# Mutating a minibinder against a Phytophthora DUF1697 domain-containing protein

Target sequence: MNSIADALSKAGFCNVETFLASGNIIFDMPVSTRGGPEPSMLAIEHQVENTLEELFGCHIPVFIRSMHEVAQLGEQVVKSAIAVNVVLVKEELTKQQRNIVETMSTDDDKLELLDNAFVWYSATKMSESPLFKVAFDKKLGVPVTVRALNTLRRIVNKFG

Starting binder, 64 residues: MSRRAFAVLFINNAIERIMKMVFGEEEEEDEEDEAIALRELERFLEDKSPSTIRKIFDVLAASQ

The binder's strand slots between two target strands. Its Ala7 and Leu9 form backbone hydrogen bonds with target Phe27 and Ile25, while its Phe6, Val8 and Phe10 pair with target Met67, Arg65 and Phe63. The binder's second helix lies against target Met126, Phe132 and Val146, and its third against target Leu55, Phe56 and Cys58.

All structures and outcomes here are model predictions, untested by experiment. Each design is built from and compared with the best so far, called the reference.

## N12P

The predicted affinity of N12P improves over the starting binder. In the loop just after the binder's strand, Asn12 makes a backbone hydrogen bond with target Pro61. Proline gives that up and packs against target Ile60 and Pro61, while binder Asn13 gains a hydrogen bond to target Thr145. The rigid, nonpolar ring probably suits this turn, and the design becomes the reference.

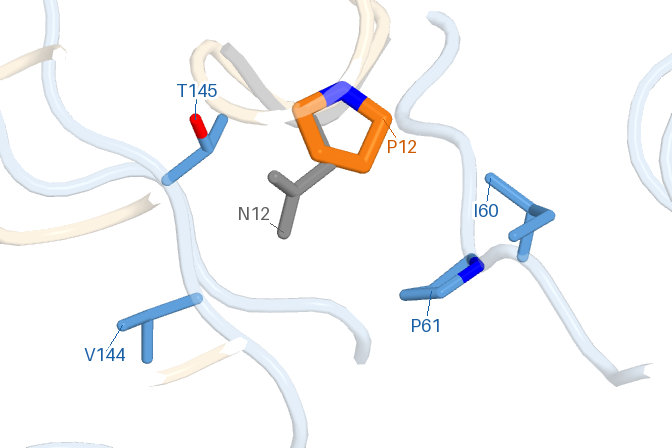
N12P near target Ile60, Pro61 and Thr145, with the old side chain gray, the new one orange and target residues blue. Only one of the repeated predictions is pictured each time, with dashes for its possible hydrogen bonds; the text counts only contacts that most of the models share.

## L60W

For L60W, predicted binding suffers. Leu60, in the binder's third helix, rests against target Phe56, whereas tryptophan finds no lasting contact. The binder shifts, and its Phe6 and Ala7 lose their backbone pairing with target Met67 and Phe27. The large ring may not fit, so Leu60 stays.

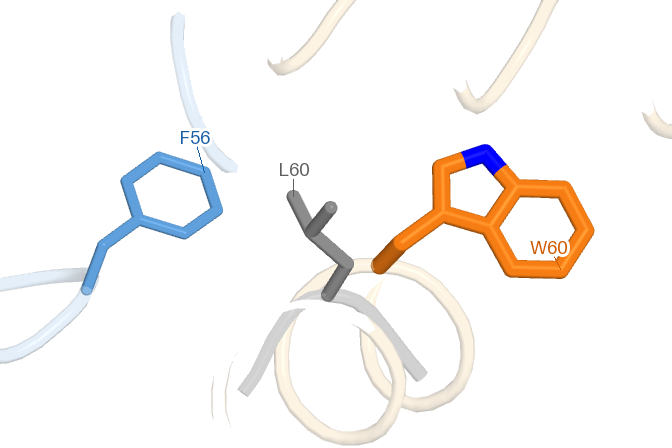
L60W beside target Phe56.

## E16Q+R39K

With E16Q+R39K in place, modelled binding is stronger than for the reference. In the binder's first helix, Glu16 touches target Ala21 and Gly23; neutral glutamine keeps Gly23 and hydrogen-bonds to target Arg147. In the second helix, lysine hydrogen-bonds to the backbone of target Phe132 and Val134, where arginine used Lys133. Either change could be responsible, and both are carried forward.

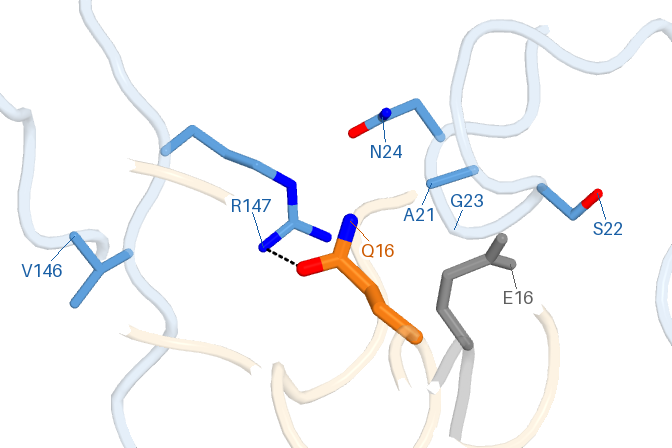
E16Q among target Ala21, Gly23 and Arg147.

## T52E

Upon T52E, the complex is predicted to form less readily. Neither threonine nor glutamate at this third-helix position holds a contact with the target. Binder Met19 loses target Ile4, but the contacts offer no clear explanation. The reference keeps Thr52.

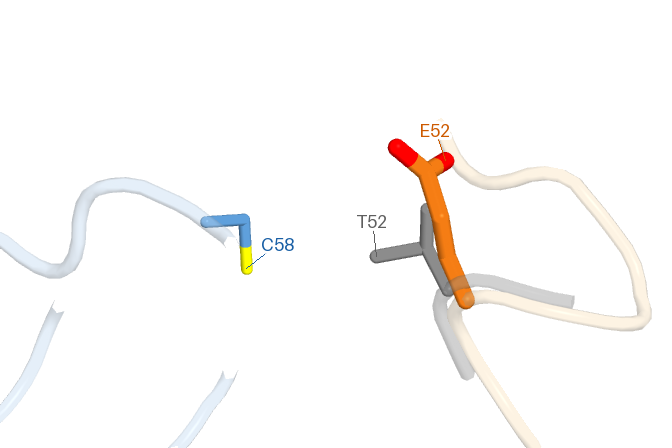
T52E near target Cys58.

## F6I+F10R

The computed affinity of F6I+F10R falls far below the reference. Binder Phe10 fills a largely nonpolar pocket lined by target Phe63, Val70, Leu88, Leu152 and Ile155, with Arg65 and Arg147 alongside. Arg10 leaves it, pairing with target Pro61 and forming a salt bridge with Asp137.

Binder Ile6 now pairs with target Arg65 instead of Met67, taking Val8's place: the strand has slipped two residues. Poor tolerance of a charge in the pocket is a plausible cause, though neither mutation is isolated. Both are discarded.

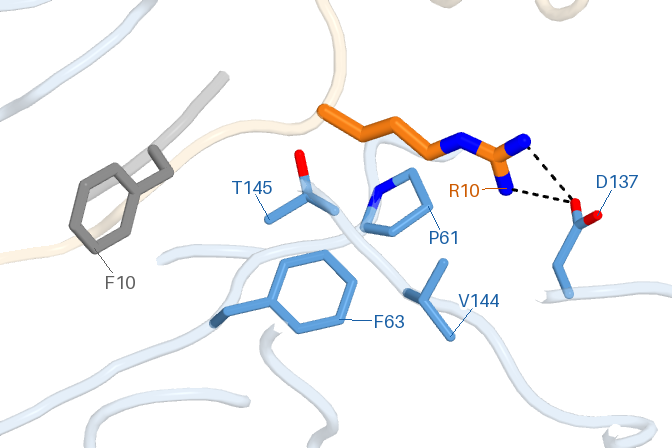
F10R near target Pro61, Phe63 and Asp137, with the old binder laid onto the new pose.

## A7K+F10W+E32F

Turning to A7K+F10W+E32F, predicted binding worsens. On the binder's strand, Lys7 keeps its pairing with target Phe27 and adds a salt bridge to Glu38, while Trp10 stays in the pocket and hydrogen-bonds to target Asn24. In the second helix, Glu32 contacts target Ala83, Asn85 and Met126, but phenylalanine only grazes Ala148. That loss may outweigh the gains, and none of the three is kept.

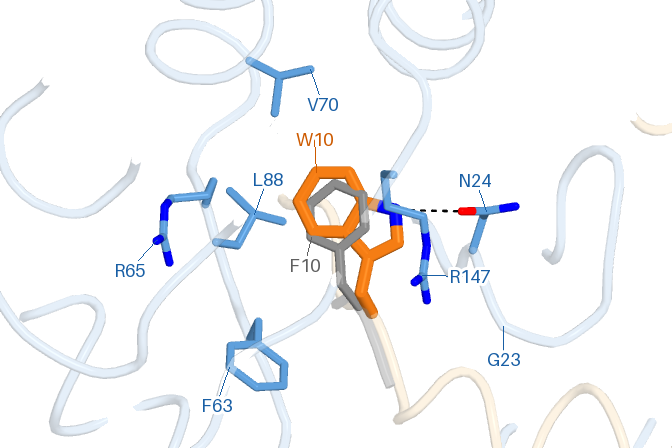
F10W among target Asn24, Phe63, Val70, Leu88 and Arg147.

## M19R+E28W+I56Y

With M19R+E28W+I56Y, binding is expected to be weaker than for the reference. Arg19, in the binder's first helix, loses methionine's contacts with target Asn2, Ile4 and Ser22. In the following loop, Trp28 retains a backbone hydrogen bond to target Arg154. In the third helix, Tyr56 keeps target Phe56 but trades Cys58 for Ile60. The binder shifts, no single cause stands out, and the reference is unchanged.

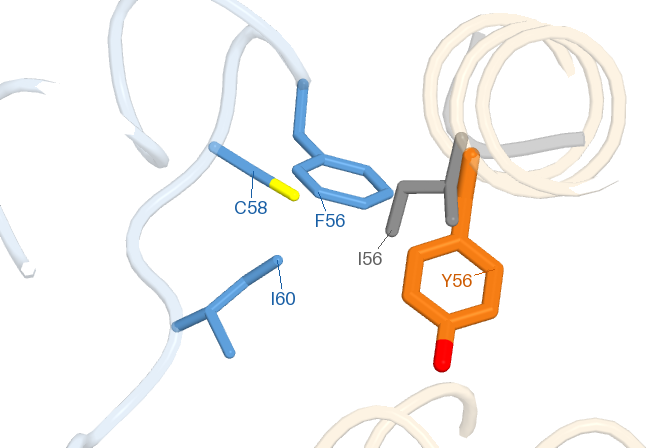
I56Y beside target Phe56, Cys58 and Ile60.

## V8D+E32A+D33F

After V8D+E32A+D33F, the modelled complex forms far less readily. Binder Val8 sits against nonpolar target Met67, Val70 and Ile155. Asp8 moves into Phe10's former place, pairing with target Phe63 and forming a salt bridge with Arg147. The strand has slipped again, perhaps because aspartate is costly to bury at valine's site.

In the binder's second helix, Ala32 keeps only target Met126, and Phe33 exchanges hydrogen bonds to target Ala148 and Thr151 for packing against Asn85 and Val146. These losses may also matter, and all three mutations are dropped.

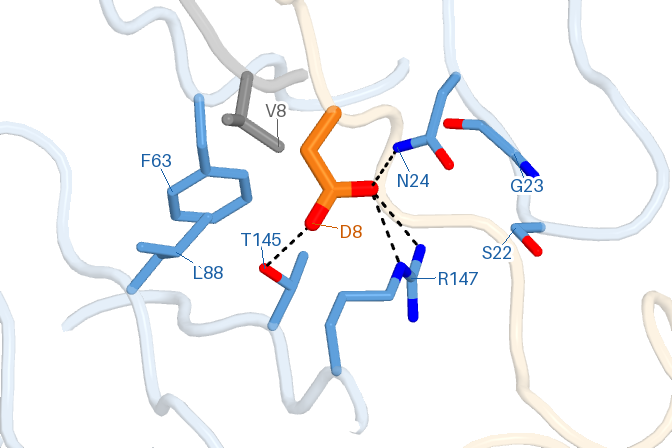
V8D near target Asn24, Phe63, Thr145 and Arg147, with the old binder laid onto the new pose.

## E32D

Predicted affinity for E32D rises above the reference. Shortening this second-helix side chain by one carbon trades a hydrogen bond to the backbone of target Met126 for one to Asn85, while preserving packing against both. The shorter acid seems better placed to meet Asn85, and Asp32 joins the reference.

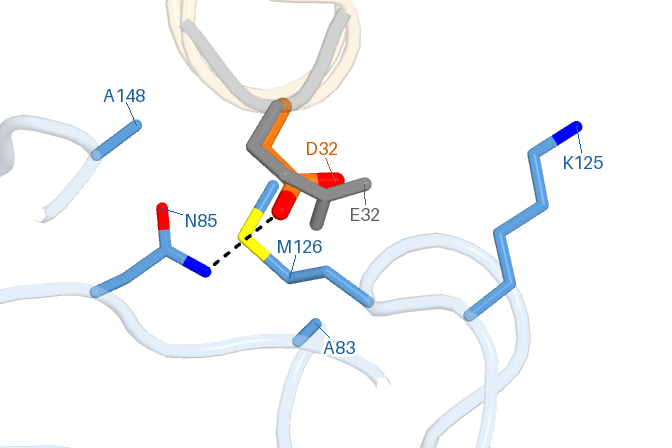
E32D among target Ala83, Asn85 and Met126.

## V8L+E31Q+D32N

As for V8L+E31Q+D32N, computed binding suffers greatly. Binder Leu8 keeps valine's contacts and adds target Ile26. In the second helix, Gln31 loses glutamate's salt bridge to target Lys125, and Asn32 loses the hydrogen bond to target Asn85. Removing two acids from this patch is a likely cause, although crowding by leucine cannot be excluded. The reference stands.

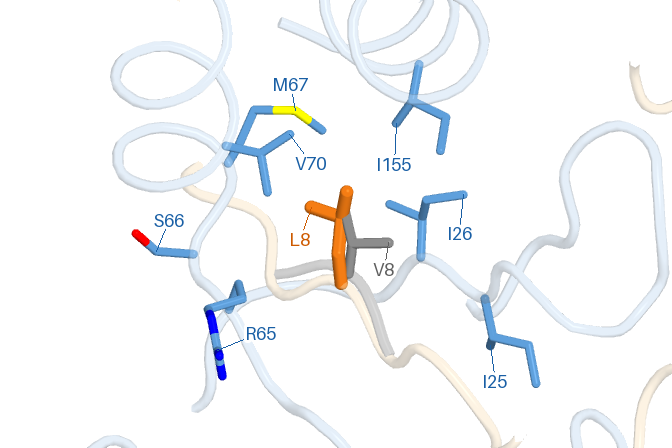
V8L among target Ile26, Met67, Val70 and Ile155.

## I11F

With I11F in place, predicted binding is much weaker than for the reference. Just past the binder's strand, Ile11 packs against target Ile4 and Gly23, and its backbone hydrogen-bonds to Gly23, Thr145 and Arg147. Phenylalanine keeps only the Thr145 bond and rests on target Ile60, while binder Ala5 loses its pairing with target Met29. The ring may be awkward to accommodate here, and Ile11 stays.

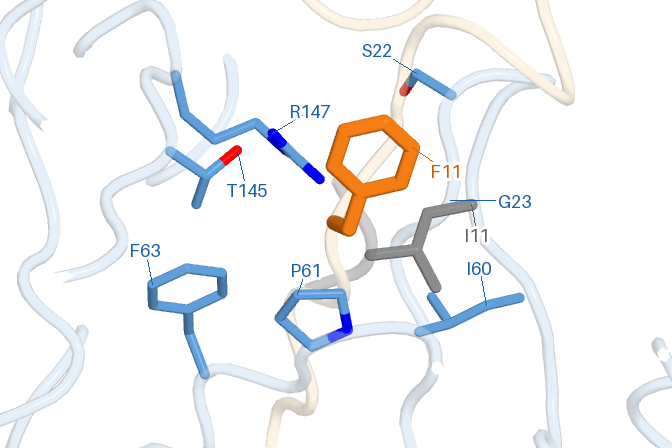
I11F near target Gly23, Ile60, Thr145 and Arg147.

## M19A

Upon M19A, the complex is expected to form about as readily. Alanine gives up this first-helix position's packing against target Asn2 and Ile4 and only brushes Ser22. Binder Gln16 also loses target Arg147. These contacts appear dispensable here, but with no gain the reference keeps Met19.

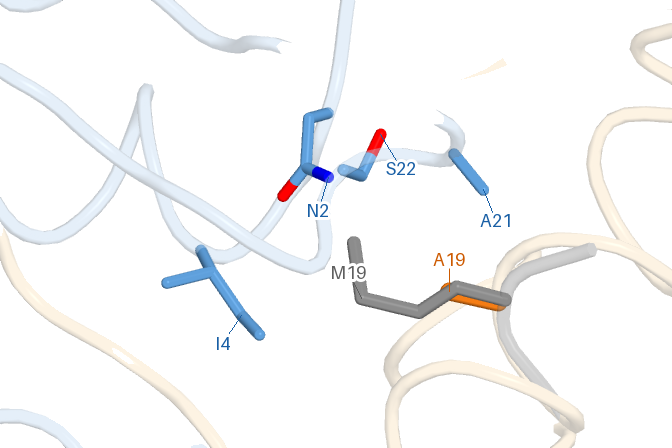
M19A near target Asn2, Ile4 and Ser22.

## F10L+I56V

The modelled affinity of F10L+I56V drops far below the reference. Like arginine before it, binder Leu10 leaves the pocket and pairs with target Pro61 as the binder shifts. In the third helix, Val56 keeps target Phe56 but loses Cys58. Of the residues tried at position 10, only the aromatic ones stay in the pocket, suggesting that it needs a ring, although I56V may contribute. Neither mutation is retained.

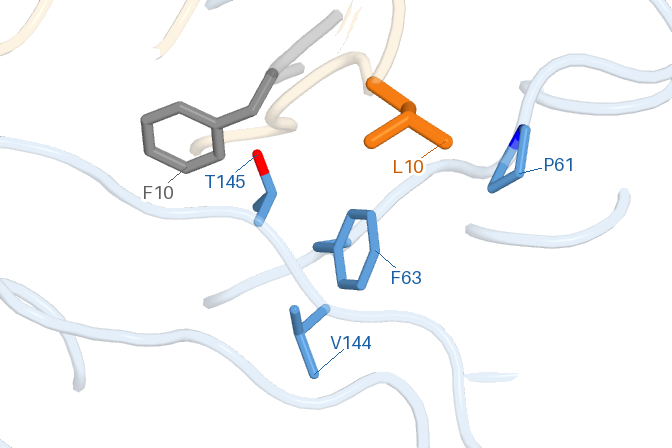
F10L near target Pro61 and Phe63, with the old binder laid onto the new pose.

## F6A+F23L+A35E

In the case of F6A+F23L+A35E, predicted binding improves. Binder Ala6 loses target Ile26 but preserves the backbone pairing with Met67, and binder Arg3 gains a salt bridge to target Asp28. In the first helix, Leu23 loosens phenylalanine's contact with target Asn2. In the second, Glu35 still packs against target Phe132 and adds a hydrogen bond to Ser127. The new polar contacts may explain the gain, and all three mutations enter the reference together.

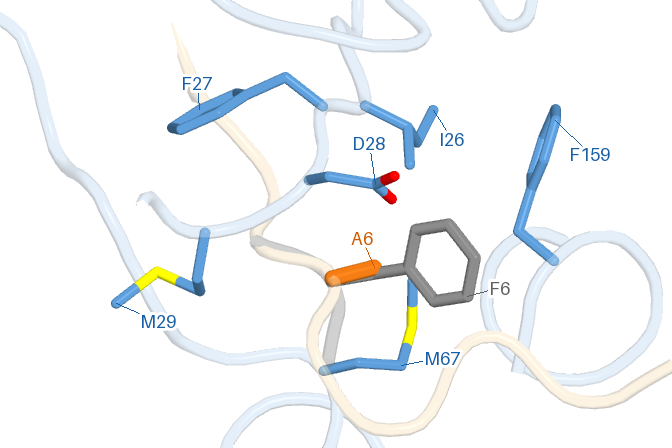
F6A near target Ile26, Asp28 and Met67.

## I11F+I36Y

With I11F+I36Y, computed binding is weaker than for the reference. This time binder Phe11 keeps isoleucine's contacts and reaches target Ile25, Leu52 and Val62, while neighboring binder Leu9 loses target Ile25 and Val48. In the second helix, Tyr36 adds target Trp120 to isoleucine's contacts with Met126, Phe132 and Val146. Both side chains touch more of the target, but Phe11 may do so at Leu9's expense. Neither is kept.

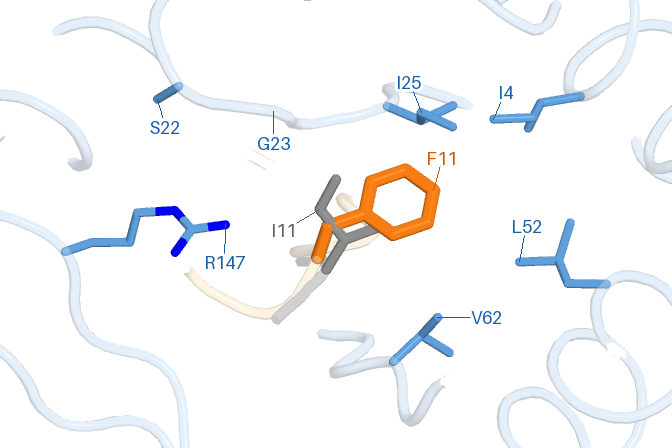
I11F among target Ile4, Ile25, Leu52 and Val62.

## A6F+E35A+E40D

Following A6F+E35A+E40D, the complex is predicted to form much less readily. Restoring binder Phe6 recovers target Ile26, but binder Arg3 loses its salt bridge to target Asp28. Restoring binder Ala35 removes the hydrogen bond to target Ser127. Position 40, in the second helix, has no persistent contact as either acid. The result supports the Ala6 and Glu35 combination, though E40D could act indirectly. The reference remains.

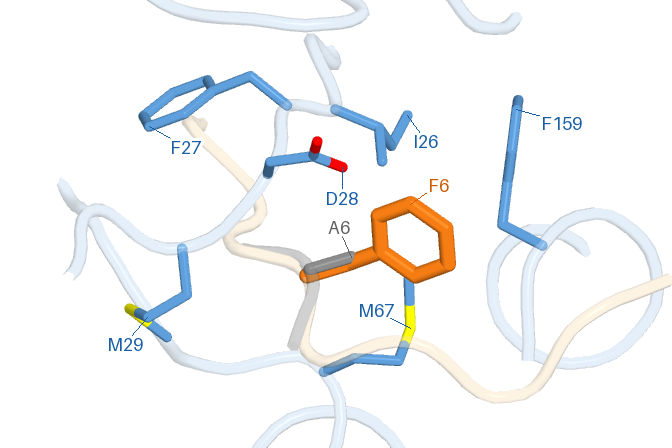
A6F near target Ile26, Asp28 and Met67.

## A7L+D30E+I36Y

A7L+D30E+I36Y roughly retains the predicted affinity of the reference. On the binder's strand, Leu7 adds target Met41, Ile44, Ile64 and Ser66. In the loop before the second helix, Glu30 gains a hydrogen bond to target Asn150 and a salt bridge to Arg154. Binder Tyr36 again reaches target Trp120.

Losses elsewhere, including binder Glu29's hydrogen bond to target Ser22, may offset these additions. The tie hints that I11F caused the decline of I11F+I36Y. These mutations are not carried forward.

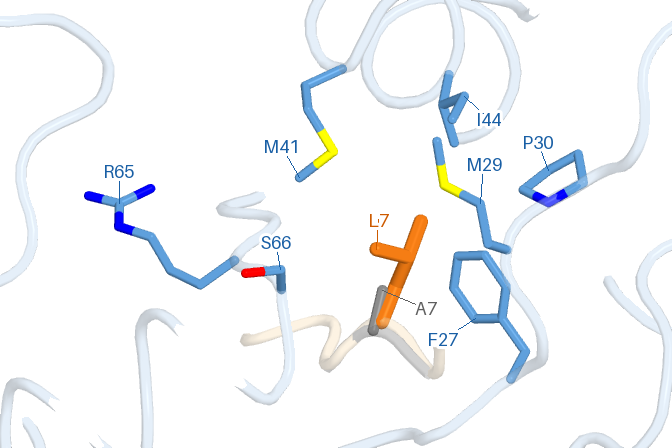
A7L among target Phe27, Met29, Met41 and Ile44.

## S2K

For S2K, modelled binding is essentially unaffected. At the binder's N-terminus, serine only skims target Gly160 and lysine makes no lasting contact, so the position probably contributes little. Ser2 stays.

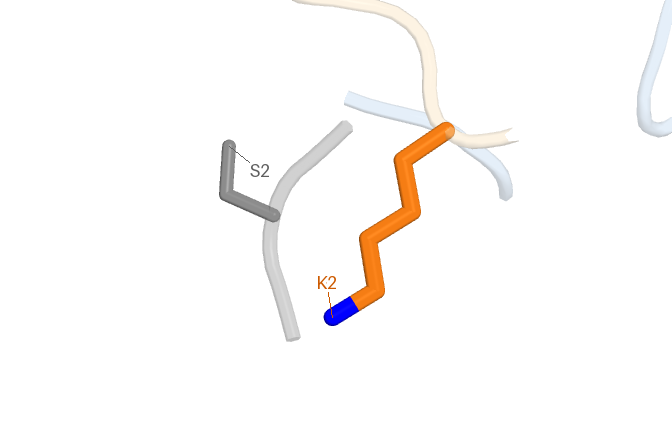
S2K with the old binder laid onto the new pose and no target residue close enough to draw.

## What the target wants from a binder

The best design carries F6A+N12P+E16Q+F23L+E32D+A35E+R39K. It is predicted to bind far better than the starting binder, with a confidently modelled interface.

Final sequence: MSRRAAAVLFIPNAIQRIMKMVLGEEEEEDEDDEEIALKELERFLEDKSPSTIRKIFDVLAASQ

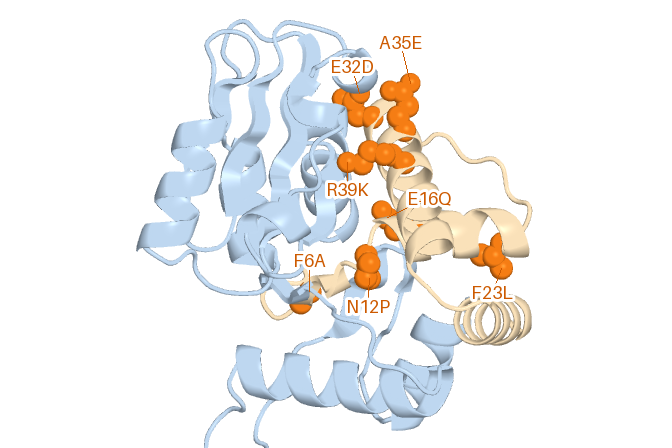
The final complex, with the target pale blue, the binder pale orange and side chains that differ from the start as orange spheres.

The predictions favor a binder strand paired on both edges and held in register by nonpolar side chains: valine at 8 against target Met67, Val70 and Ile155, leucine at 9 against target Ile25 and Val48, and phenylalanine at 10 in the pocket by target Phe63 and Leu88. Alanine suffices at binder position 6, and isoleucine at 11 and proline at 12 suit the following turn.

Along the binder's second helix, the predictions favor acids with specific partners: Glu31 with target Lys125, Asp32 with Asn85, Asp33 with Thr151 and Glu35 with Ser127. Of these, only Asp32 is tested alone. Binder Gln16 and Lys39 are favored as a pair. In the third helix, binder Ile56 and Leu60 provide aliphatic packing against target Phe56.

The predictions disfavor designs with a charge at binder position 8 or 10, leucine at 10, phenylalanine at 11, glutamate at 52, tryptophan at 60, or acids removed from the second helix. Extra contacts alone do not ensure stronger predicted binding, especially when they displace the strand.